# Editing a minibinder against a VapC family toxin

The binder covered one face of a target helix and the loops at either end of it, a strip of largely hydrophobic surface bordered by positively charged side chains. The target was a VapC family toxin from a type II toxin-antitoxin system of Acidobacteriota. All structures and binding effects described here were computed, and experiments might show something different.

Target sequence: MKYLLDTCTISEVTKNSPDRNVVSWYESREETRLYLSVITVGEIERGIYGLPRSRKRTRLEKWFYDEVIPGFHGRILDIGLRTMATWAKLAIDLRKMGIVRPSFDSLLEATSIEHNLILATRNVRNFQQSAATIFNPWDR

Starting binder: DIEDSISDLEELIMKIMSNGKITDEEVDELLEMLVKLVKEYEKSSSSGSSSSDELKREVKDLAVAAVFLIDFFQN

Predicted starting complex, target first:
């Protein structure tokens, strides 16, 4: 099974007391089965730049640039034209149903669909009535 | 025709930017134009390698602009 990780999922392993279910799930996955979107990469980088200079920021920078970026080499997915078209189709359907879904969430959703990935996220409520397969690694 | 789809989407984007606001009808129109633009681009590139890197970049830039407008005005 192949997974697209959202920001909360990939960043959980950097916490002092990470959720045990998430760590167990993450460590049991083959690296080649785990994917990120450029959206997730951008969110992590923005979050790091938002921190004051500190030991915490330095550790996160090292984790991000020394572990995440190289570890996901070839598995950081761009938002391509097909994904944008799938996103537009999803947005049309959501508007007909009166559902408001944040654009970054629906772009991740569209990415999961186009690449046949399971979206690993804690925020399952953000993906109500999704055609994507949603998995919450906190619930195991 | 991809040239017509590019022109139509550019015109709608310019109108929305000039108005400084977007209607629900314009959101729906942007979304449908984006689906159509990508579909026509895929047909053009599948009929050979006639699509240039410049055309691909132009189509992507328009798609990104449409996504940005929808996201920006829904806040």

The 75-residue binder met the target with its second and third helices. Every edit was made in the binder, and each trial was built on, and compared with, the best design so far.

## Trial 1: D24→N and K60→L

In helix 2, D24 formed a salt bridge and a backbone hydrogen bond with target R95, while K60 in helix 3 lay against target L81 and M84. The double variant was predicted to bind more weakly and was set aside. N24 kept the hydrogen bond but lost the salt bridge. L60 touched only L81, and binder A63 now met M84. Losing the charge pair may have mattered, but the two edits were not separated.

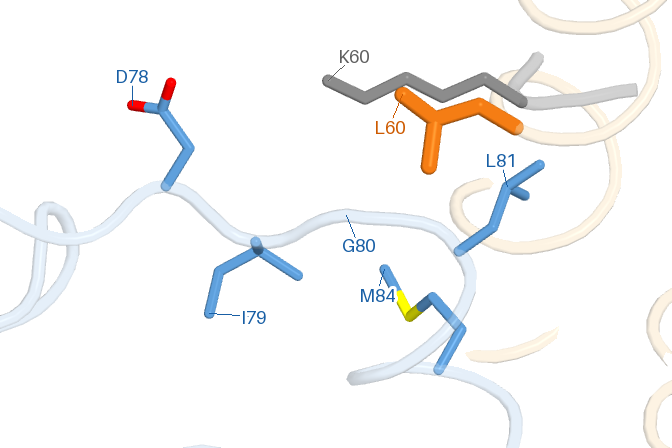
K60→L near target D78, I79, G80, L81 and M84, with the old side chain in gray, the new one in orange and the target's residues in blue. In every panel, a dashed line is a polar contact in that particular model; the description keeps to bonds found in a majority of the models.

## Trial 2: L34→V and V64→F

L34 in helix 2 rested on target W87 and A88, and V64 in helix 3 on target M84. Predicted binding weakened. The shorter V34 reached A88 but not W87, F64 touched target I79 as well as M84, and binder K60 lost its contact with M84. This trial alone could not show which edit was responsible.

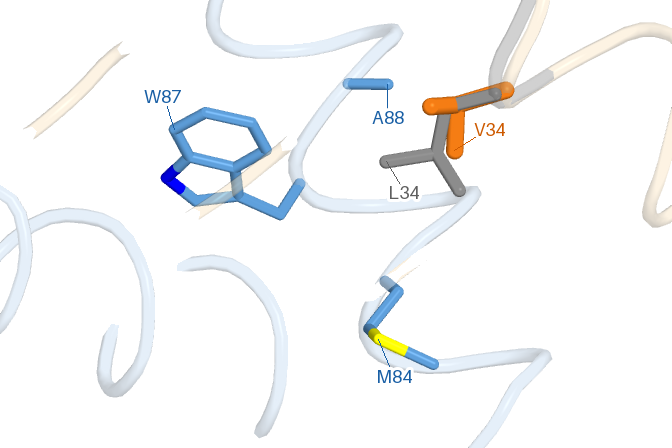
L34→V beside target M84, W87 and A88.

## Trial 3: Y41→M

The ring of Y41, toward the end of helix 2, leaned on target L81. With methionine there, the design was predicted to bind far more weakly. No reliable bound structure emerged, so the new contacts were unknown. A broad, rigid ring may have covered the leucine in a way that a thin, flexible chain could not.

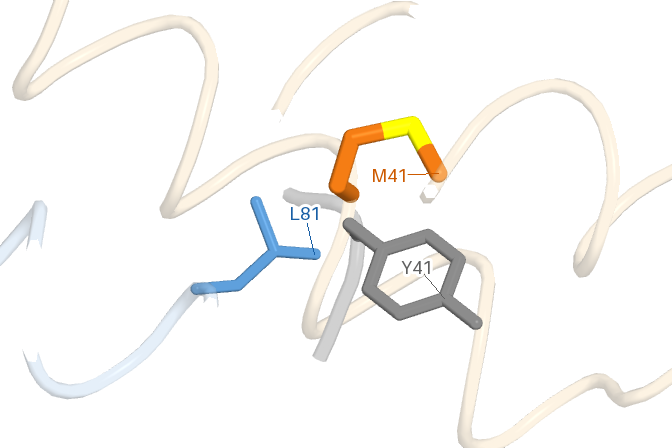
Y41→M next to target L81.

## Trial 4: I70→M

I70 in helix 3 sat against target W87. The edit made predicted binding much weaker, and the binder could not be placed with confidence. Methionine is also hydrophobic, so the cause may have been its shape or greater flexibility beside the flat tryptophan ring.

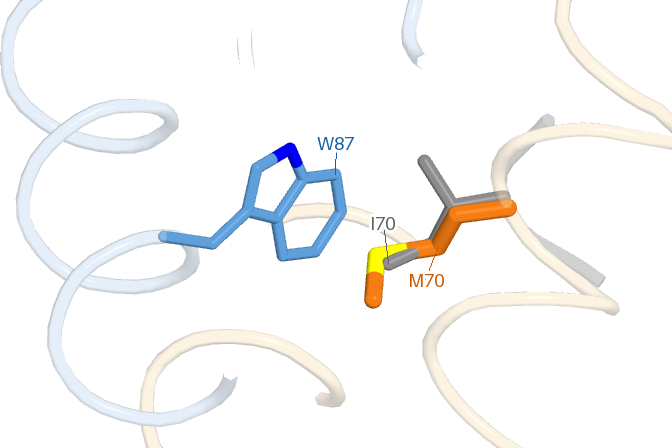
I70→M next to target W87.

## Trial 5: V38→G

V38 in helix 2 fitted against target L81 and A85. The glycine variant was predicted to bind far more weakly, and its position on the target was uncertain. Removing the side chain probably left a hydrophobic gap, and glycine also tends to destabilize helices.

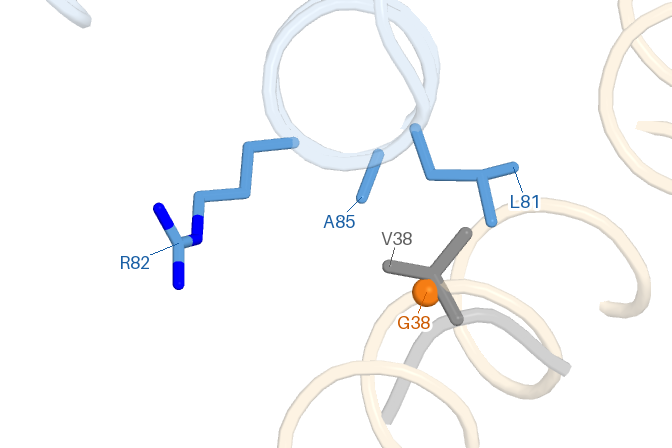
V38→G with target L81, R82 and A85.

## Trial 6: L34→V

L34, which contacted target W87 and A88, was now edited alone. The design was predicted to bind more weakly. V34 again kept A88 and lost W87, while binder A63 replaced K60 against target M84. Valine was probably too short to reach the tryptophan, and this edit could have accounted for the loss in trial 2.

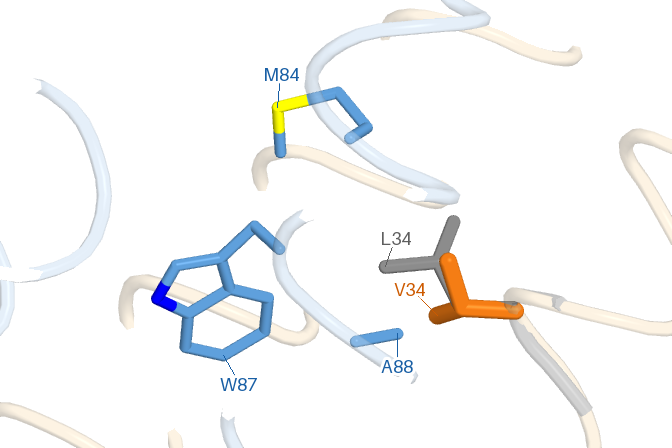
L34→V with target M84, W87 and A88.

## Trial 7: V38→W

Tryptophan replaced the valine that lay against target L81 and A85. Predicted binding fell sharply, leaving no dependable complex to inspect. The large ring probably crowded the two proteins apart. Together with the glycine result, this suggested a space suited to a modest hydrophobic side chain.

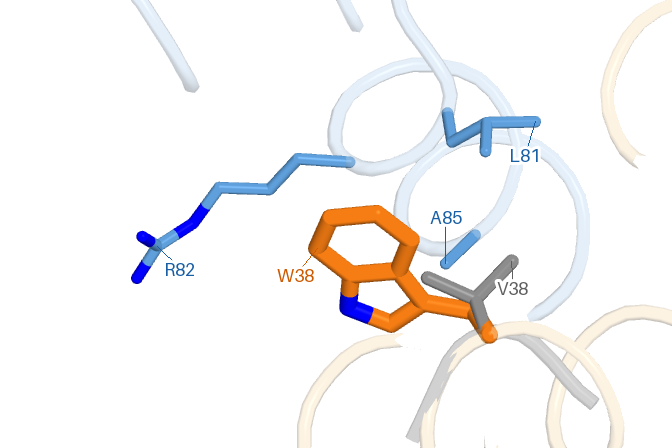
V38→W with target L81, R82 and A85.

## Trial 8: A63→V

A63 in helix 3 only grazed target L81 and M84. The valine variant was predicted to bind much more weakly, with no clear bound arrangement. Light contact need not mean spare room: the extra methyl groups may have collided with the target or disturbed the binder's own packing.

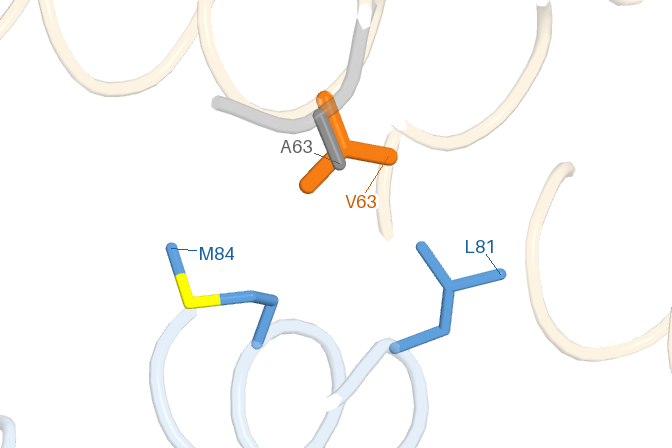
A63→V near target L81 and M84.

## Trial 9: E42→Q

E42 in helix 2 formed a salt bridge with target R82. Its neutral counterpart gave weaker predicted binding. Q42 hardly reached R82, and binder K60 lost contact with target M84. Because glutamine is about the size of glutamate, the missing charge was the likely cause.

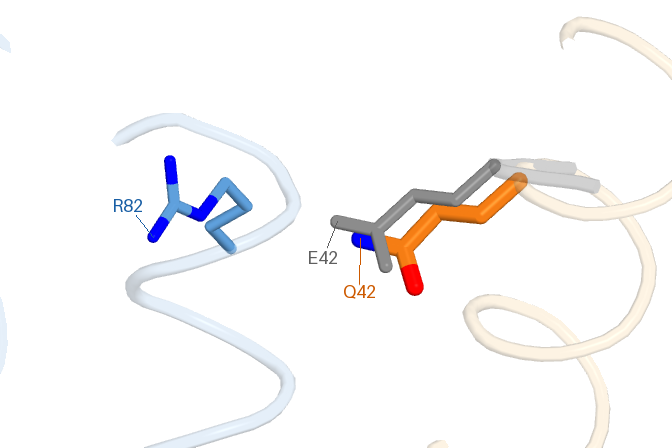
E42→Q beside target R82.

## Trial 10: K39→E

K39 in helix 2 had no lasting contact with the target. With its charge reversed, the binder was predicted to bind more tightly. E39 formed a salt bridge with target K89, probably turning a repulsion between lysines into an attraction. This variant replaced the starting binder as the best design so far.

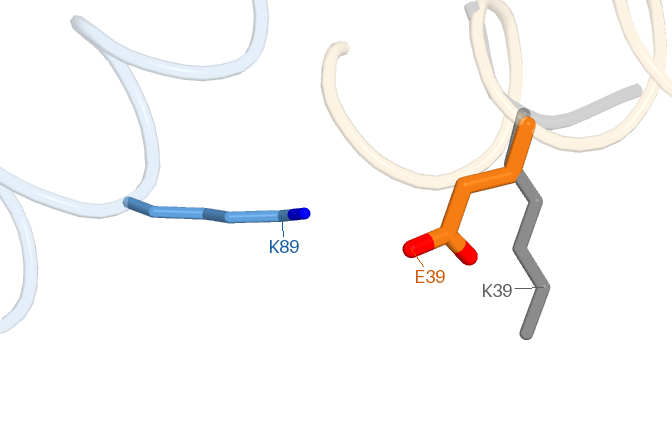
K39→E beside target K89.

## Trial 11: L31→W

L31 in helix 2 nestled among target W87, A88, A91 and I92. Far weaker binding was predicted for the tryptophan variant, and no trustworthy placement was found. Leucine appeared to fill this hollow already, leaving too little room for a double ring.

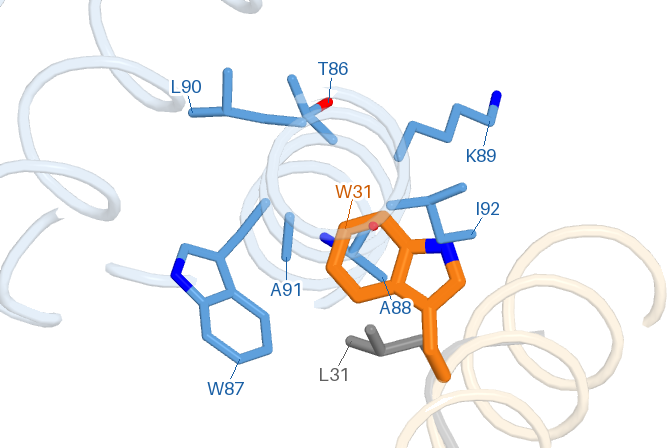
L31→W laid onto the earlier design's pose, with target T86, W87, A88, K89, L90, A91 and I92.

## Trial 12: D28→N

D28 in helix 2 made a salt bridge with target R95. Predicted binding stayed about the same, and the edit was not kept. N28 hydrogen-bonded to R95 instead, which may have sufficed while binder D24 still supplied a negative charge nearby.

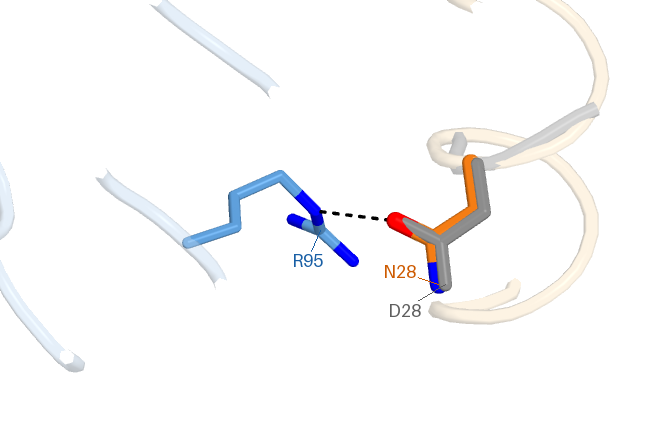
D28→N beside target R95.

## Trial 13: V64→F and F68→L

In helix 3, V64 touched target M84, whereas F68 made no consistent target contact. The pair was predicted to bind more tightly, and both edits were carried forward with K39→E. F64 stayed on M84, L68 still had no regular partner, and binder L34 gained a contact with M84. Better burial of that methionine was a plausible reason, although neither edit was tested alone.

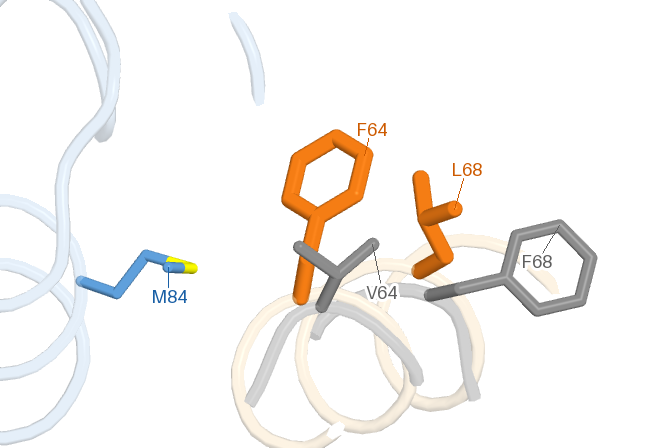
V64→F and F68→L with target M84.

## Trial 14: I70→F

Phenylalanine replaced the isoleucine resting on target W87. Predicted binding tightened, and the edit joined the best design so far. F70 kept the contact with W87, and binder L34 regained its own contact with that residue. A rigid aromatic ring may have matched the tryptophan better than either isoleucine or the flexible methionine tried earlier.

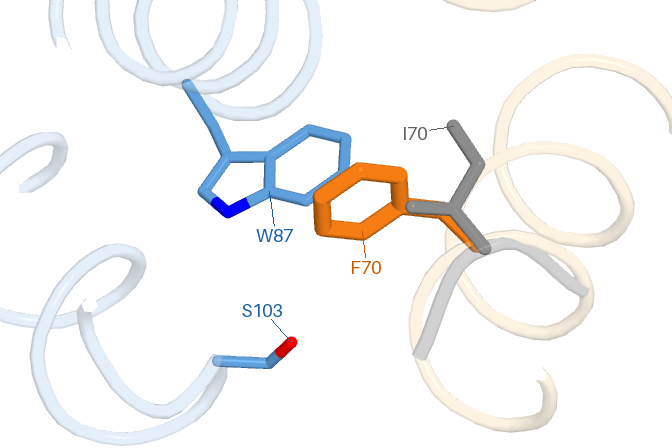
I70→F with target W87 and S103.

## Trial 15: D71→E

D71 in helix 3 lay against target S103 and hydrogen-bonded to it. With the longer acid, the design was predicted to bind more weakly. E71 preserved both interactions, but the distant salt bridge between binder E39 and target K89 disappeared. The local contacts did not explain the result.

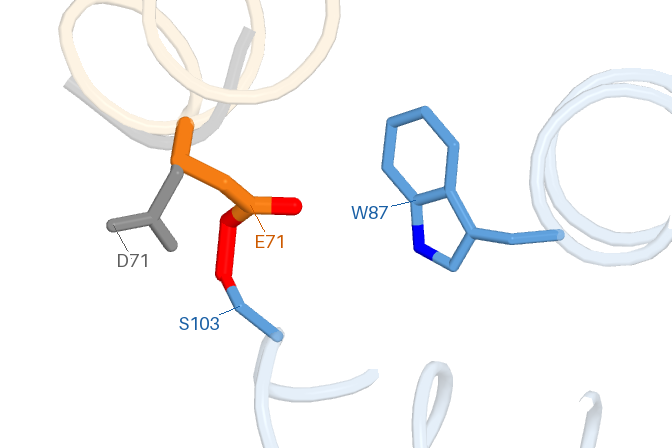
D71→E with target W87 and S103.

## Trial 16: E32→K

By this stage, E32 in helix 2 only brushed target I92. Reversing its charge left predicted binding essentially unchanged, so E32 stayed. K32 brushed I92 just as lightly, suggesting that charge mattered little at this peripheral position.

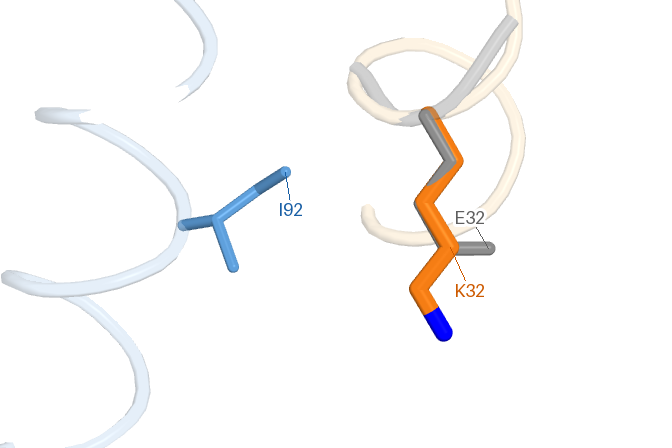
E32→K near target I92.

## Trial 17: L34→V and D71→E

L34 lay on target W87 and A88, and D71 touched and hydrogen-bonded to target S103. The combination was predicted to bind far more weakly. V34 lost W87, while E71 kept its contacts and added a hydrogen bond to the backbone of S103. Each edit had been unfavorable alone, so their costs probably accumulated despite the extra bond.

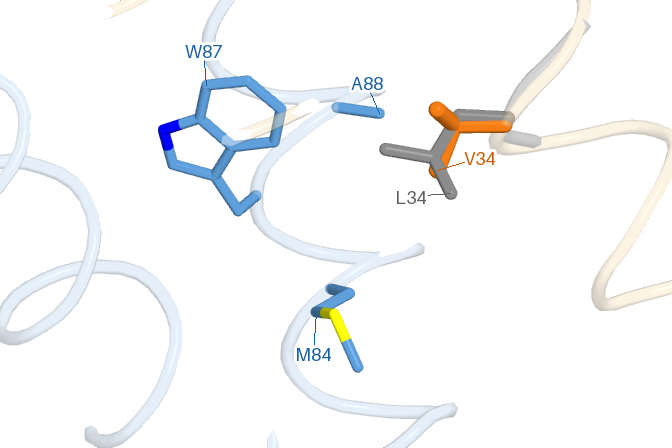
L34→V near target M84, W87 and A88.

## Trial 18: E32→K and L34→V

E32 skimmed target I92, and L34 pressed against target W87 and A88. Editing both produced a large drop in predicted binding. K32 remained marginal, and V34 once more fell short of W87. Since E32→K alone had made little difference, L34→V was the likelier cause, though the contacts did not show why the loss exceeded that in trial 6.

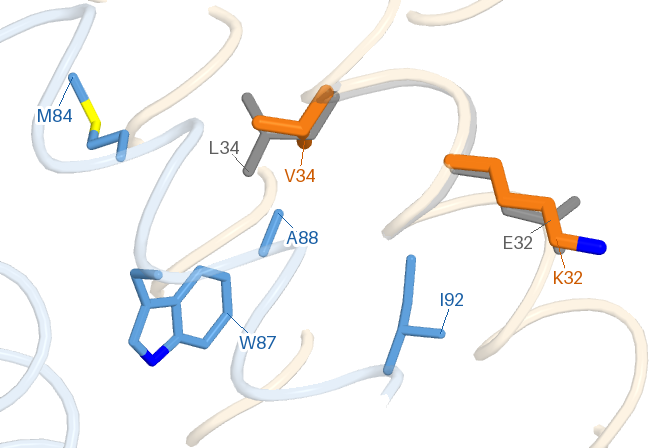
L34→V and E32→K with target M84, W87, A88 and I92.

## Trial 19: V67→A

V67 in helix 3 spanned target M84 and W87. The alanine variant was predicted to bind more weakly and was not kept. A67 retained only W87. Binder L31 lost target W87 and binder L34 lost both W87 and A88, although F70 gained target A91. The smaller side chain seemed to let the helices shift, loosening the central packing.

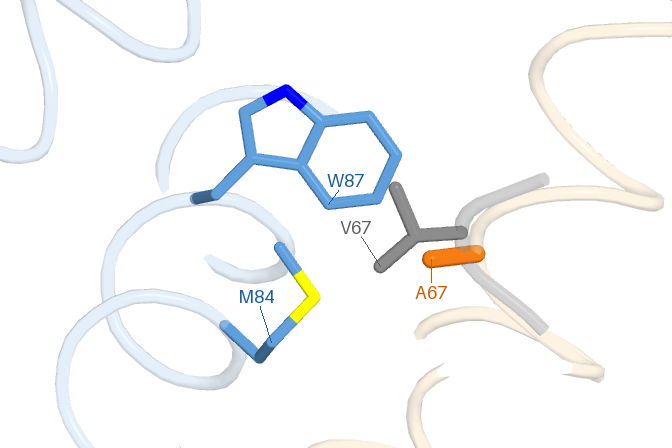
V67→A with target M84 and W87.

## The final design: K39→E, V64→F, F68→L and I70→F

The best design overall came from trial 14. It was predicted to bind far more tightly than the starting binder, and its interface was modelled with confidence.

Final binder: DIEDSISDLEELIMKIMSNGKITDEEVDELLEMLVKLVEEYEKSSSSGSSSSDELKREVKDLAFAAVLLFDFFQN

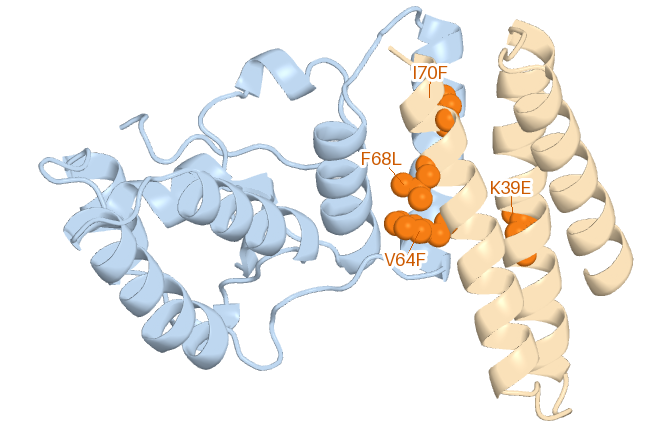
The whole final complex, with the target in pale blue, the binder in pale orange and the side chains that differ from the start as orange spheres.

## What this target wants from a binder

The predictions favored a closely fitted hydrophobic center over target L81, M84, W87 and A88. Around W87, that meant leucines at binder positions 31 and 34, valine at 67 and phenylalanine at 70. Near L81 and M84, it meant valine at 38, tyrosine at 41 and a small alanine at 63. F64 on target M84 was favored in combination with L68.

At the rim, the predictions favored acidic binder residues facing the target's basic ones, most clearly E39 opposite K89 and E42 opposite R82. Binder D24 and D28 paired with target R95, although position 28 tolerated asparagine. Aspartate at 71, beside target S103, was preferred to glutamate, while position 32 accepted either charge.

The changes to avoid, according to the predictions, were added bulk at binder positions 31, 38 and 63, shorter side chains at 34, 38 and 67, methionine at 41 and 70, and loss of the negative charge at 42.